# Side-chain changes in a minibinder against adenylate kinase

The target is adenylate kinase from the Patescibacteria group.

Target sequence: MRNIVMLGVQGSGKGTQAEMLAKEFFLPTVSTGRLFRSKIEEGTELGHEIARYVEQGDLVPKDIVCQVVTNWMDAPAARDGFILDGFPRNVDQAEALTEMLSKNGRMLTDVVYIRLSDEEAVRRLSGRRVCTNRDCETKFHVDLHPSKHDPDKCDRCGSELVHRSDDKPEAISRRLAIYNRETTPLIEYYRERGLLREVDGEQSITEVFKSIMENFRD

Starting binder sequence: QELREIIAALLEFLYGDHDQDSLDALLEVLRSLGYDEVADQLEEAFEANDGFITADEFYDAISGLPFRSLRRFVYNNFRDGFGYDYSR

Structure prediction before any mutation:
Amino acid sequence: MRNIVMLGVQGSGKGTQAEMLAKEFFLPTVSTGRLFRSKIEEGTELGHEIARYVEQGDLVPKDIVCQVVTNWMDAPAARDGFILDGFPRNVDQAEALTEMLSKNGRMLTDVVYIRLSDEEAVRRLSGRRVCTNRDCETKFHVDLHPSKHDPDKCDRCGSELVHRSDDKPEAISRRLAIYNRETTPLIEYYRERGLLREVDGEQSITEVFKSIMENFRD
Amino acid sequence: QELREIIAALLEFLYGDHDQDSLDALLEVLRSLGYDEVADQLEEAFEANDGFITADEFYDAISGLPFRSLRRFVYNNFRDGFGYDYSR
């Protein structure tokens, strides 16, 4: 059984590694934003409660945010293990998660932290280019996987490539600064509890996965 | 009904990564409901700020919707939460 939290800056390969771990261990994964939307769209009692807070202009209480995640973790698909990505985001949420799991006799087994320098994250993200054709959306990287014929055109469909606003260095640096500020205490929280599996993210995808699997053995 | 569709998309964005993909999901819902001007305001702010929207810009855009509770929700949650204006 594996109850895994994924930590890592944007560009660290966190999502790719989460998918690989999900396939290796047959684990479901979830994003918190998706959970909120689905609870409201499905019309669950929890979804109605969330919507009522917003409809009244009120703050959504922190414990309701945690209940959305724990409700998913208690479902049959996640009962035998899971991978969380994007939650917890701070120590208050980490404490709430620990408490909610313990109510059901469960605990996290691993917190995987994929370490990546800010400089490398900027390099990986700022080089991204995306095909503007909605039926294609092929992704390129000016250094790693450049478009071969014309740097401004998609090799697959010939449409224009775009450098997304959120992939510009300034946007990336803002997101990294926020992530680092909130994540540093979170890493220490899990390290102190013996859950942290820290790996070097400045390796190939295959080598990062191998490092994670070696960490799980210990 | 319409309000709940907007709430669902808004919460997906607010509790997401605040990237282009999550913004596009919100914009698609707004446009499908006929709120193109609000969607355009959010998109323009995102582009002008190189990939983020300030709390004031988000509040101003949402104020174009006929749902006063959403303005109050945005004001209460973005002032102290959701990572808006992290540059400090």

All structures and outcomes described here are computed predictions, and none comes from an experiment.

## Mutant 1: p.Ser69Arg

The change p.Ser69Arg, in binder helix 5, is predicted to be helpful, and this mutant becomes the parent. Arginine gives up serine's hydrogen bond to the target's Glu55 backbone but still rests against Glu55 and Gln56. The benefit may be indirect, since binder Phe73 gains a backbone hydrogen bond with target Gly57 and contact with Leu59.

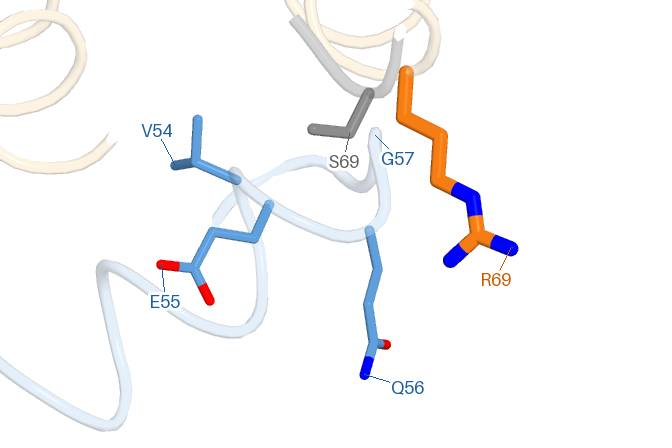
The p.Ser69Arg site, with the old side chain gray, the new one orange and target Val54, Glu55, Gln56 and Gly57 blue. These views use one predicted model apiece and draw its polar contacts as dashes; only those that persist from model to model count as bonds in the text.

## Mutant 2: p.Leu3Arg

With p.Leu3Arg in helix 1, computed binding goes down, so leucine stays. Leucine lies against target Glu55, which arginine hardly reaches despite its complementary charge. Neighboring binder Arg4 also loses its salt bridge to Glu55 and its contacts with target His48 and Ala51.

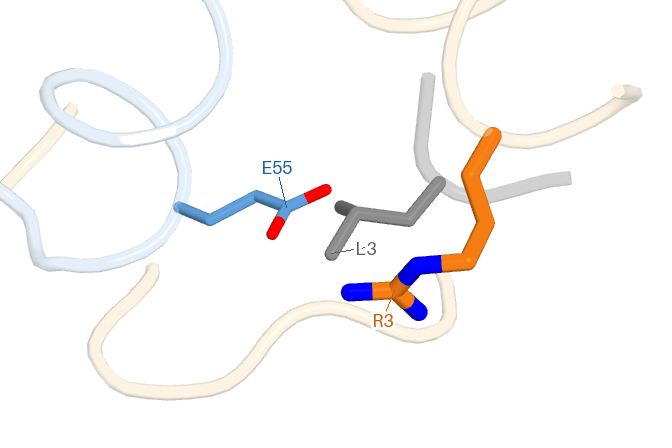
The p.Leu3Arg site beside target Glu55.

## Mutant 3: p.Arg4Tyr, p.Glu5Arg and p.Phe46Tyr

Combining p.Arg4Tyr and p.Glu5Arg in helix 1 with p.Phe46Tyr in helix 3 makes binding more likely, by the model, and all three enter the parent. Binder Tyr4 trades arginine's polar bonds for packing against target Ile40, His48 and Ala51, while position 5 has no lasting contact either way. Binder Tyr46 adds a hydrogen bond to target Arg175, as do the backbones of binder Asp17 and His18. Either tyrosine could contribute, but neither is tested alone.

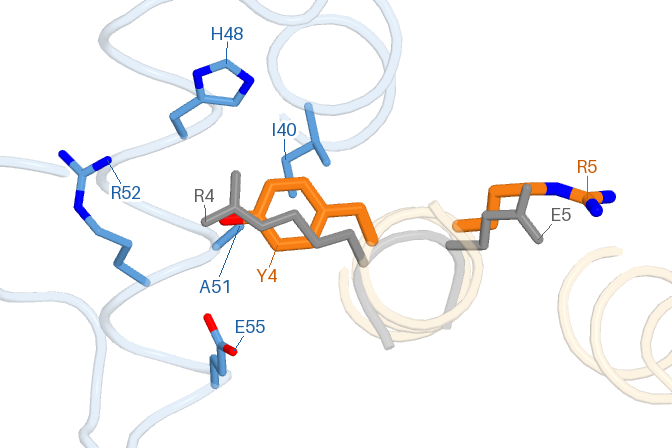
The p.Arg4Tyr and p.Glu5Arg sites with target Ile40, His48, Ala51, Arg52 and Glu55.

## Mutant 4: p.Leu11Asn, p.Phe73Ser and p.Tyr86Trp

Together, p.Leu11Asn, p.Phe73Ser and p.Tyr86Trp are predicted to be very harmful and are discarded. In the parent, Leu11 (helix 1) and Phe73 (helix 5) both cover target Val54, and loop residue Tyr86 meets target Arg175 and Ile178. The mutant cannot be placed reliably, so loss of hydrophobic packing is only a plausible explanation.

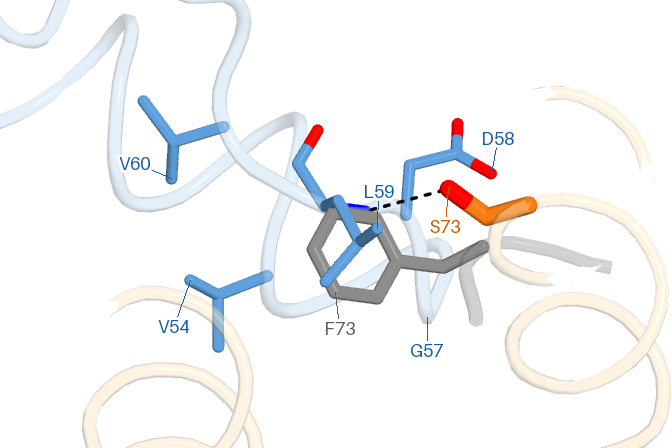
The p.Phe73Ser site with target Val54 and Gly57 through Val60.

## Mutant 5: p.Arg69Ser

The reversion p.Arg69Ser sends computed binding sharply down, and the parent keeps arginine. Serine bonds to the target's Glu55 backbone again, but the hydrogen bond that arginine makes to target Gln56 in this parent disappears. Farther away, binder Asp17 and His18 release target Arg175.

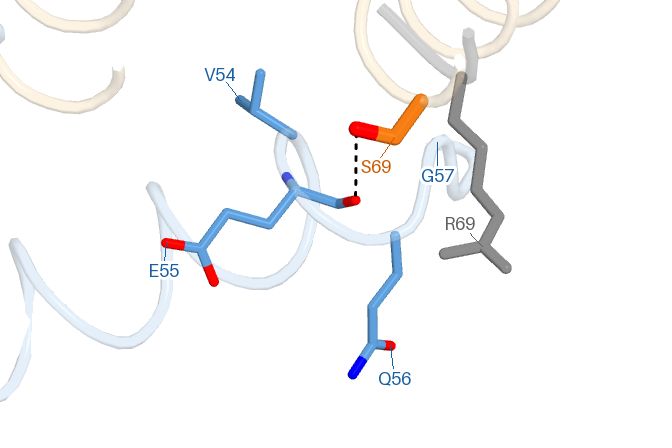
The p.Arg69Ser site with target Val54 through Gly57.

## Mutant 6: p.Asn77Phe

In helix 5, p.Asn77Phe is predicted to be harmless but offers no advantage and is not adopted. The ring lies against target Leu59, which asparagine only grazes. The binder shifts, however, losing backbone hydrogen bonds from its Gly16 to target Arg89 and from its Asp17 and His18 to target Arg175. Gains and losses may cancel.

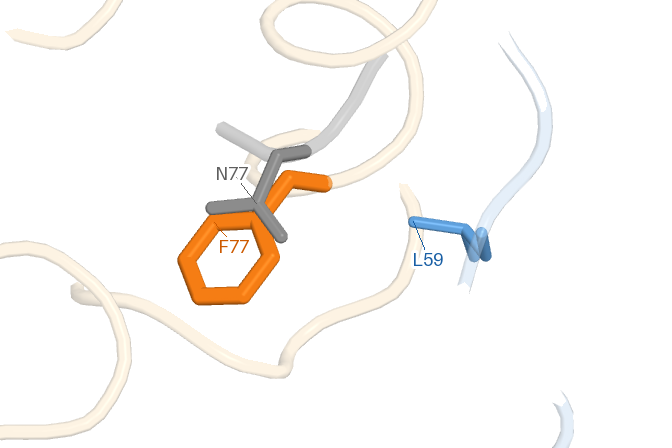
The p.Asn77Phe site beside target Leu59.

## Mutant 7: p.Phe73Met

The p.Phe73Met mutant is much less likely to bind, by the model, and is set aside. Methionine still meets target Val54 and Gly57 but misses Leu59, and the backbone bonds from binder Asp17 and His18 to target Arg175 are lost. A flexible hydrophobic chain apparently cannot replace the broad ring here.

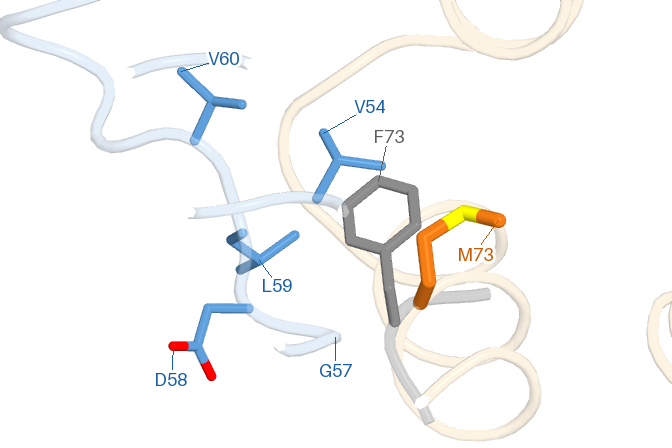
The p.Phe73Met site with target Val54 and Gly57 through Val60.

## Mutant 8: p.Tyr84Asp

Computed binding falls with p.Tyr84Asp in the C-terminal loop, leaving the parent unchanged. Tyrosine contacts target Arg89, Ile178, Tyr179 and Glu182, whereas aspartate only brushes Ile178. A short, charged side chain probably fills this space poorly.

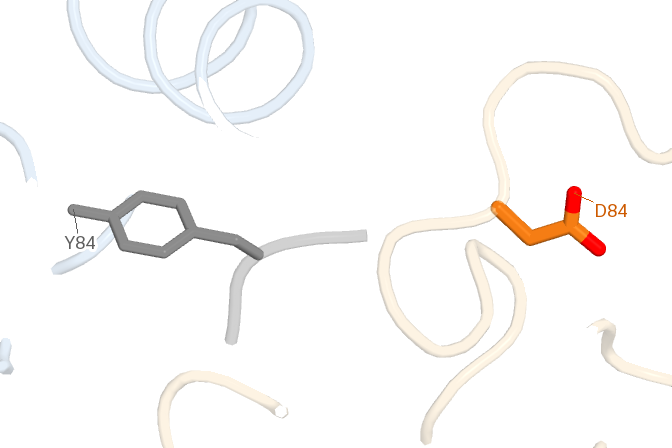
The p.Tyr84Asp site, with the parent overlaid on the new pose.

## Mutant 9: p.Glu12Asp, p.Gly16Asn and p.Phe52Ala

The set p.Glu12Asp, p.Gly16Asn and p.Phe52Ala is predicted to be severely harmful and is dropped. The parent's Glu12, in helix 1, forms salt bridges with target Arg34 and Arg37. In its loops, the Gly16 backbone bonds to target Arg89 and Phe52 leans on target Arg174. No dependable pose emerges for the mutant, so the responsible change is unknown.

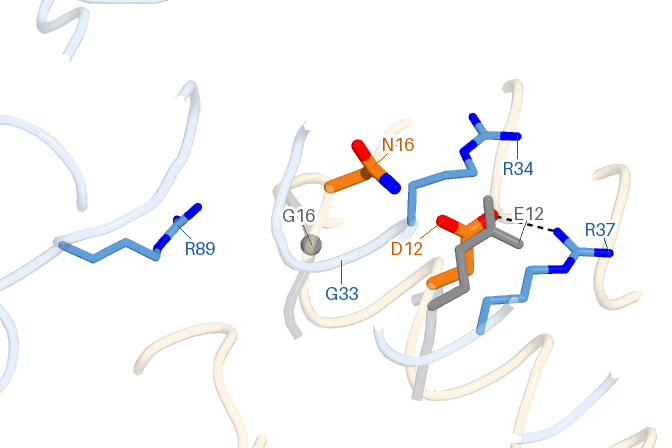
The p.Glu12Asp and p.Gly16Asn sites with target Gly33, Arg34, Arg37 and Arg89.

## Mutant 10: p.Tyr86Phe

The loop change p.Tyr86Phe lowers computed binding greatly, so tyrosine remains. Tyrosine sits against target Arg175 and Ile178, but phenylalanine finds no stable contact, and binder Asp17, His18 and Tyr46 lose their hydrogen bonds to Arg175. The hydroxyl may help seat the loop, although no direct hydrogen bond from it to the target is seen.

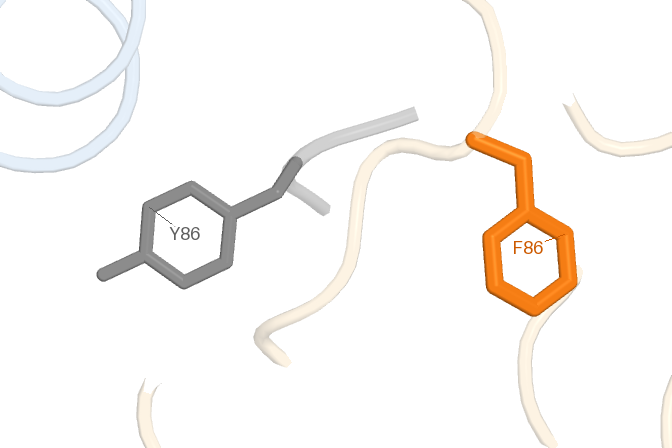
The p.Tyr86Phe site, with the parent superimposed on the new pose.

## Mutant 11: p.Phe82Trp and p.Tyr86Asp

Pairing p.Phe82Trp with p.Tyr86Asp makes binding far less likely, by the model, and neither is kept. The parent's Phe82 nestles against target Thr32, Val65, Phe87 and Gln93, but in the mutant both changed loop positions disengage. Tryptophan may be too bulky, though mutant 10 suggests that losing binder Tyr86 could suffice.

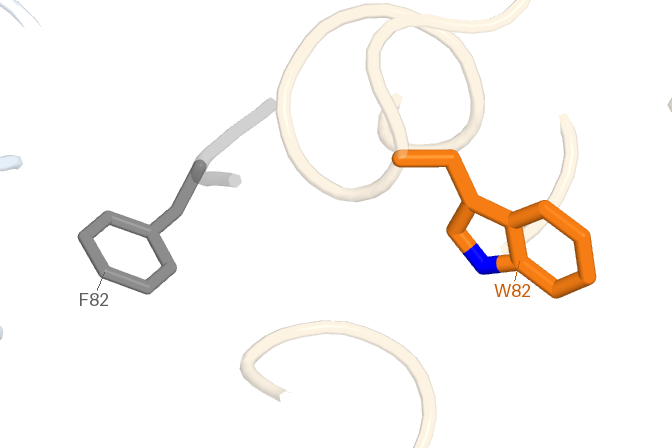
The p.Phe82Trp site, with the parent overlaid on the new pose.

## Mutant 12: p.Val29Tyr

In helix 2, p.Val29Tyr is predicted to be strongly harmful and is not retained. Tyrosine makes fuller contact with target Arg37 than valine does, so the local packing does not explain the outcome. Elsewhere, binder Asp17 and His18 let go of target Arg175, and binder Tyr46 leaves target Ser165.

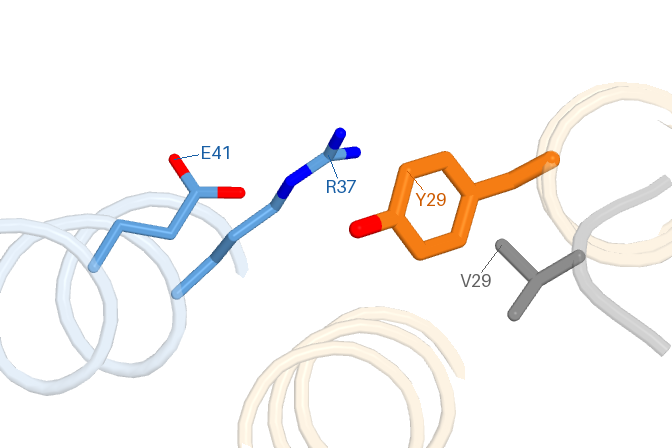
The p.Val29Tyr site with target Arg37 and Glu41.

## Mutant 13: p.Ile7Leu and p.Asn76Gln

Computed binding drops steeply with p.Ile7Leu in helix 1 and p.Asn76Gln in helix 5, and the parent stands. Binder Leu7 adds contact with target Ile40, but binder Leu11 moves off target Val54, and glutamine keeps little of asparagine's contact with target Leu59. Either conservative change could disturb the fit.

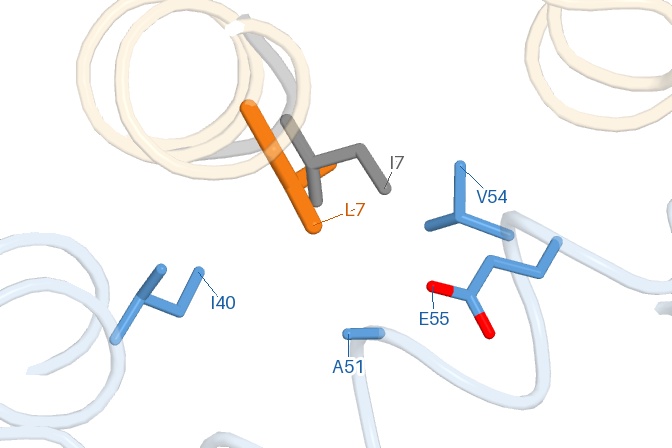
The p.Ile7Leu site with target Ile40, Ala51, Val54 and Glu55.

## Mutant 14: p.Arg69His and p.Phe82Tyr

A mutant carrying p.Arg69His and p.Phe82Tyr is much less likely to bind, by the model, and goes no further. Histidine touches target Glu55 and Gln56 without arginine's hydrogen bond, and binder Tyr82 leaves the patch around target Val65 and Phe87. That patch may not accommodate a hydroxyl, but the two effects cannot be separated.

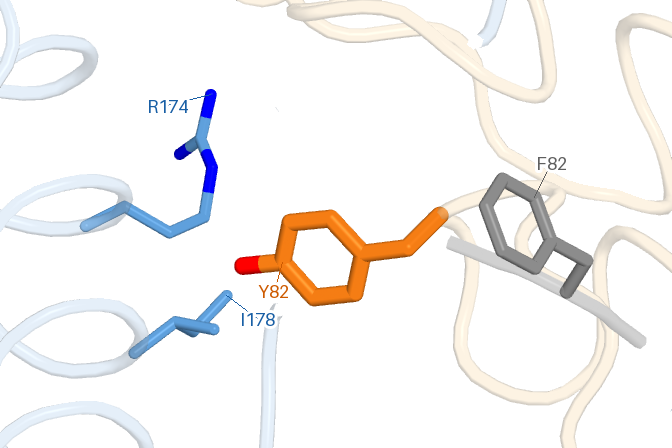
The p.Phe82Tyr site with target Arg174 and Ile178, the parent overlaid on the new pose.

## Mutant 15: p.Ala9Val, p.Phe73Asp and p.Asp85Asn

Jointly, p.Ala9Val, p.Phe73Asp and p.Asp85Asn are predicted to be very harmful, and none is adopted. Binder Val9, in helix 1, gains packing against target Arg37, but binder Asp73 and loop residue Asn85 hold no contact, and the pose moves. Putting a charge where phenylalanine covers target Val54 and Leu59 is a likely cause, in keeping with the sensitivity seen in mutant 7.

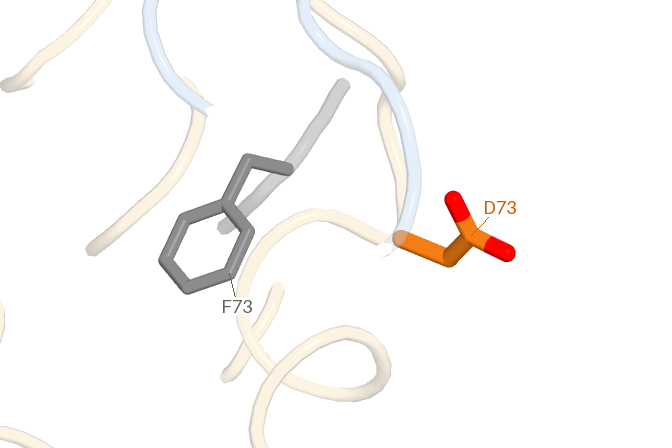
The p.Phe73Asp site, with the parent superimposed on the new pose.

## Mutant 16: p.Asp50Gly and p.Asn76Arg

With p.Asp50Gly in a loop and p.Asn76Arg in helix 5, computed binding goes up, giving a new parent. Binder Arg76 keeps contact with target Leu59 and adds a salt bridge to Asp58 and a hydrogen bond to the Gly57 backbone. Glycine forfeits a salt bridge to target Lys168 but removes a negative charge near target Glu170. Both changes may improve charge matching, and their shares are unresolved.

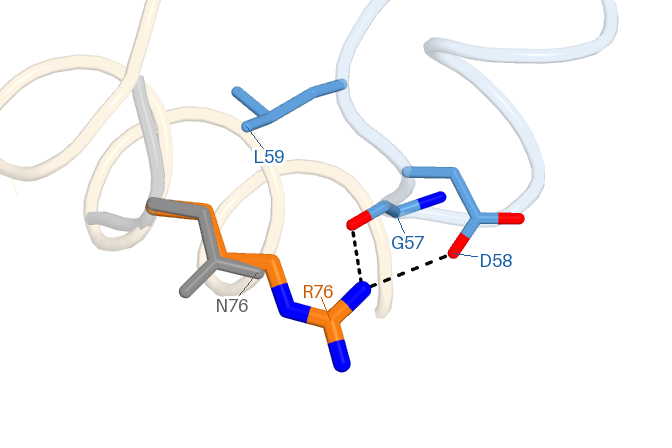
The p.Asn76Arg site with target Gly57, Asp58 and Leu59.

## Mutant 17: p.Gln20Tyr

Computed binding stays about level with p.Gln20Tyr in helix 2, so glutamine is kept. Tyrosine preserves contact with target Arg164 and the backbone bond to Asp166 but loses the hydrogen bond to Ser165. A new salt bridge between binder Asp24 and target Arg134 may compensate.

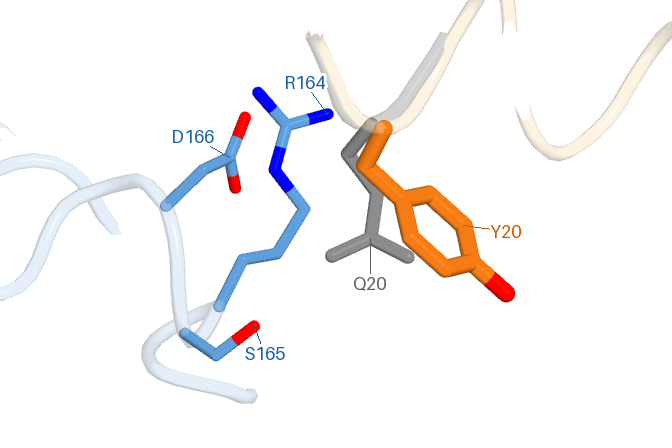
The p.Gln20Tyr site with target Arg164, Ser165 and Asp166.

## The combined changes

The best design is mutant 16, carrying p.Arg4Tyr, p.Glu5Arg, p.Phe46Tyr, p.Asp50Gly, p.Ser69Arg and p.Asn76Arg. By the model, it is far more likely to bind than the starting design, and its interface is predicted with confidence.

Final binder sequence: QELYRIIAALLEFLYGDHDQDSLDALLEVLRSLGYDEVADQLEEAYEANGGFITADEFYDAISGLPFRRLRRFVYRNFRDGFGYDYSR

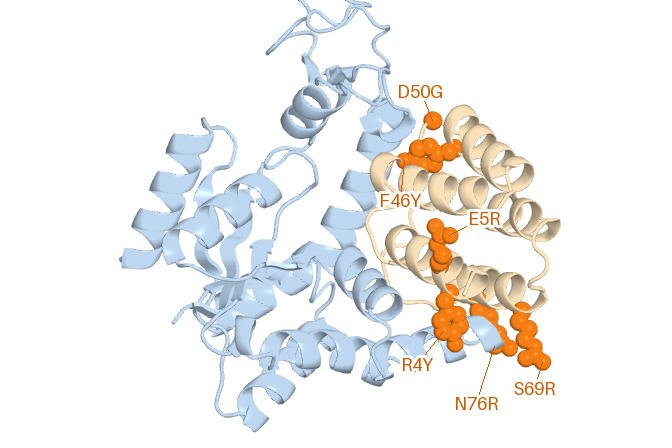
The final complex, with the target pale blue, the binder pale orange and side chains that differ from the start as orange spheres.

The predictions favor hydrophobic cover for the target's Ala51, Val54 and Leu59 surface, supplied by binder Tyr4, Ile7, Leu11 and especially Phe73. Alongside it, they favor arginine at binder position 69, and probably 76, facing target Gln56 through Asp58. Acidic binder Glu12 and Asp21 pair with target arginines, while binder Tyr46 and loop backbones hydrogen-bond to target Arg175. Bonds to Arg175 are lost in many disfavored mutants, though also in one neutral one.

In the binder's C-terminal loop, the predictions favor tyrosines at 84 and 86 against target Ile178 and, less certainly, phenylalanine at 82. They argue against replacing these anchoring aromatics, even with similar residues, and against arginine at binder position 3 or tyrosine at 29.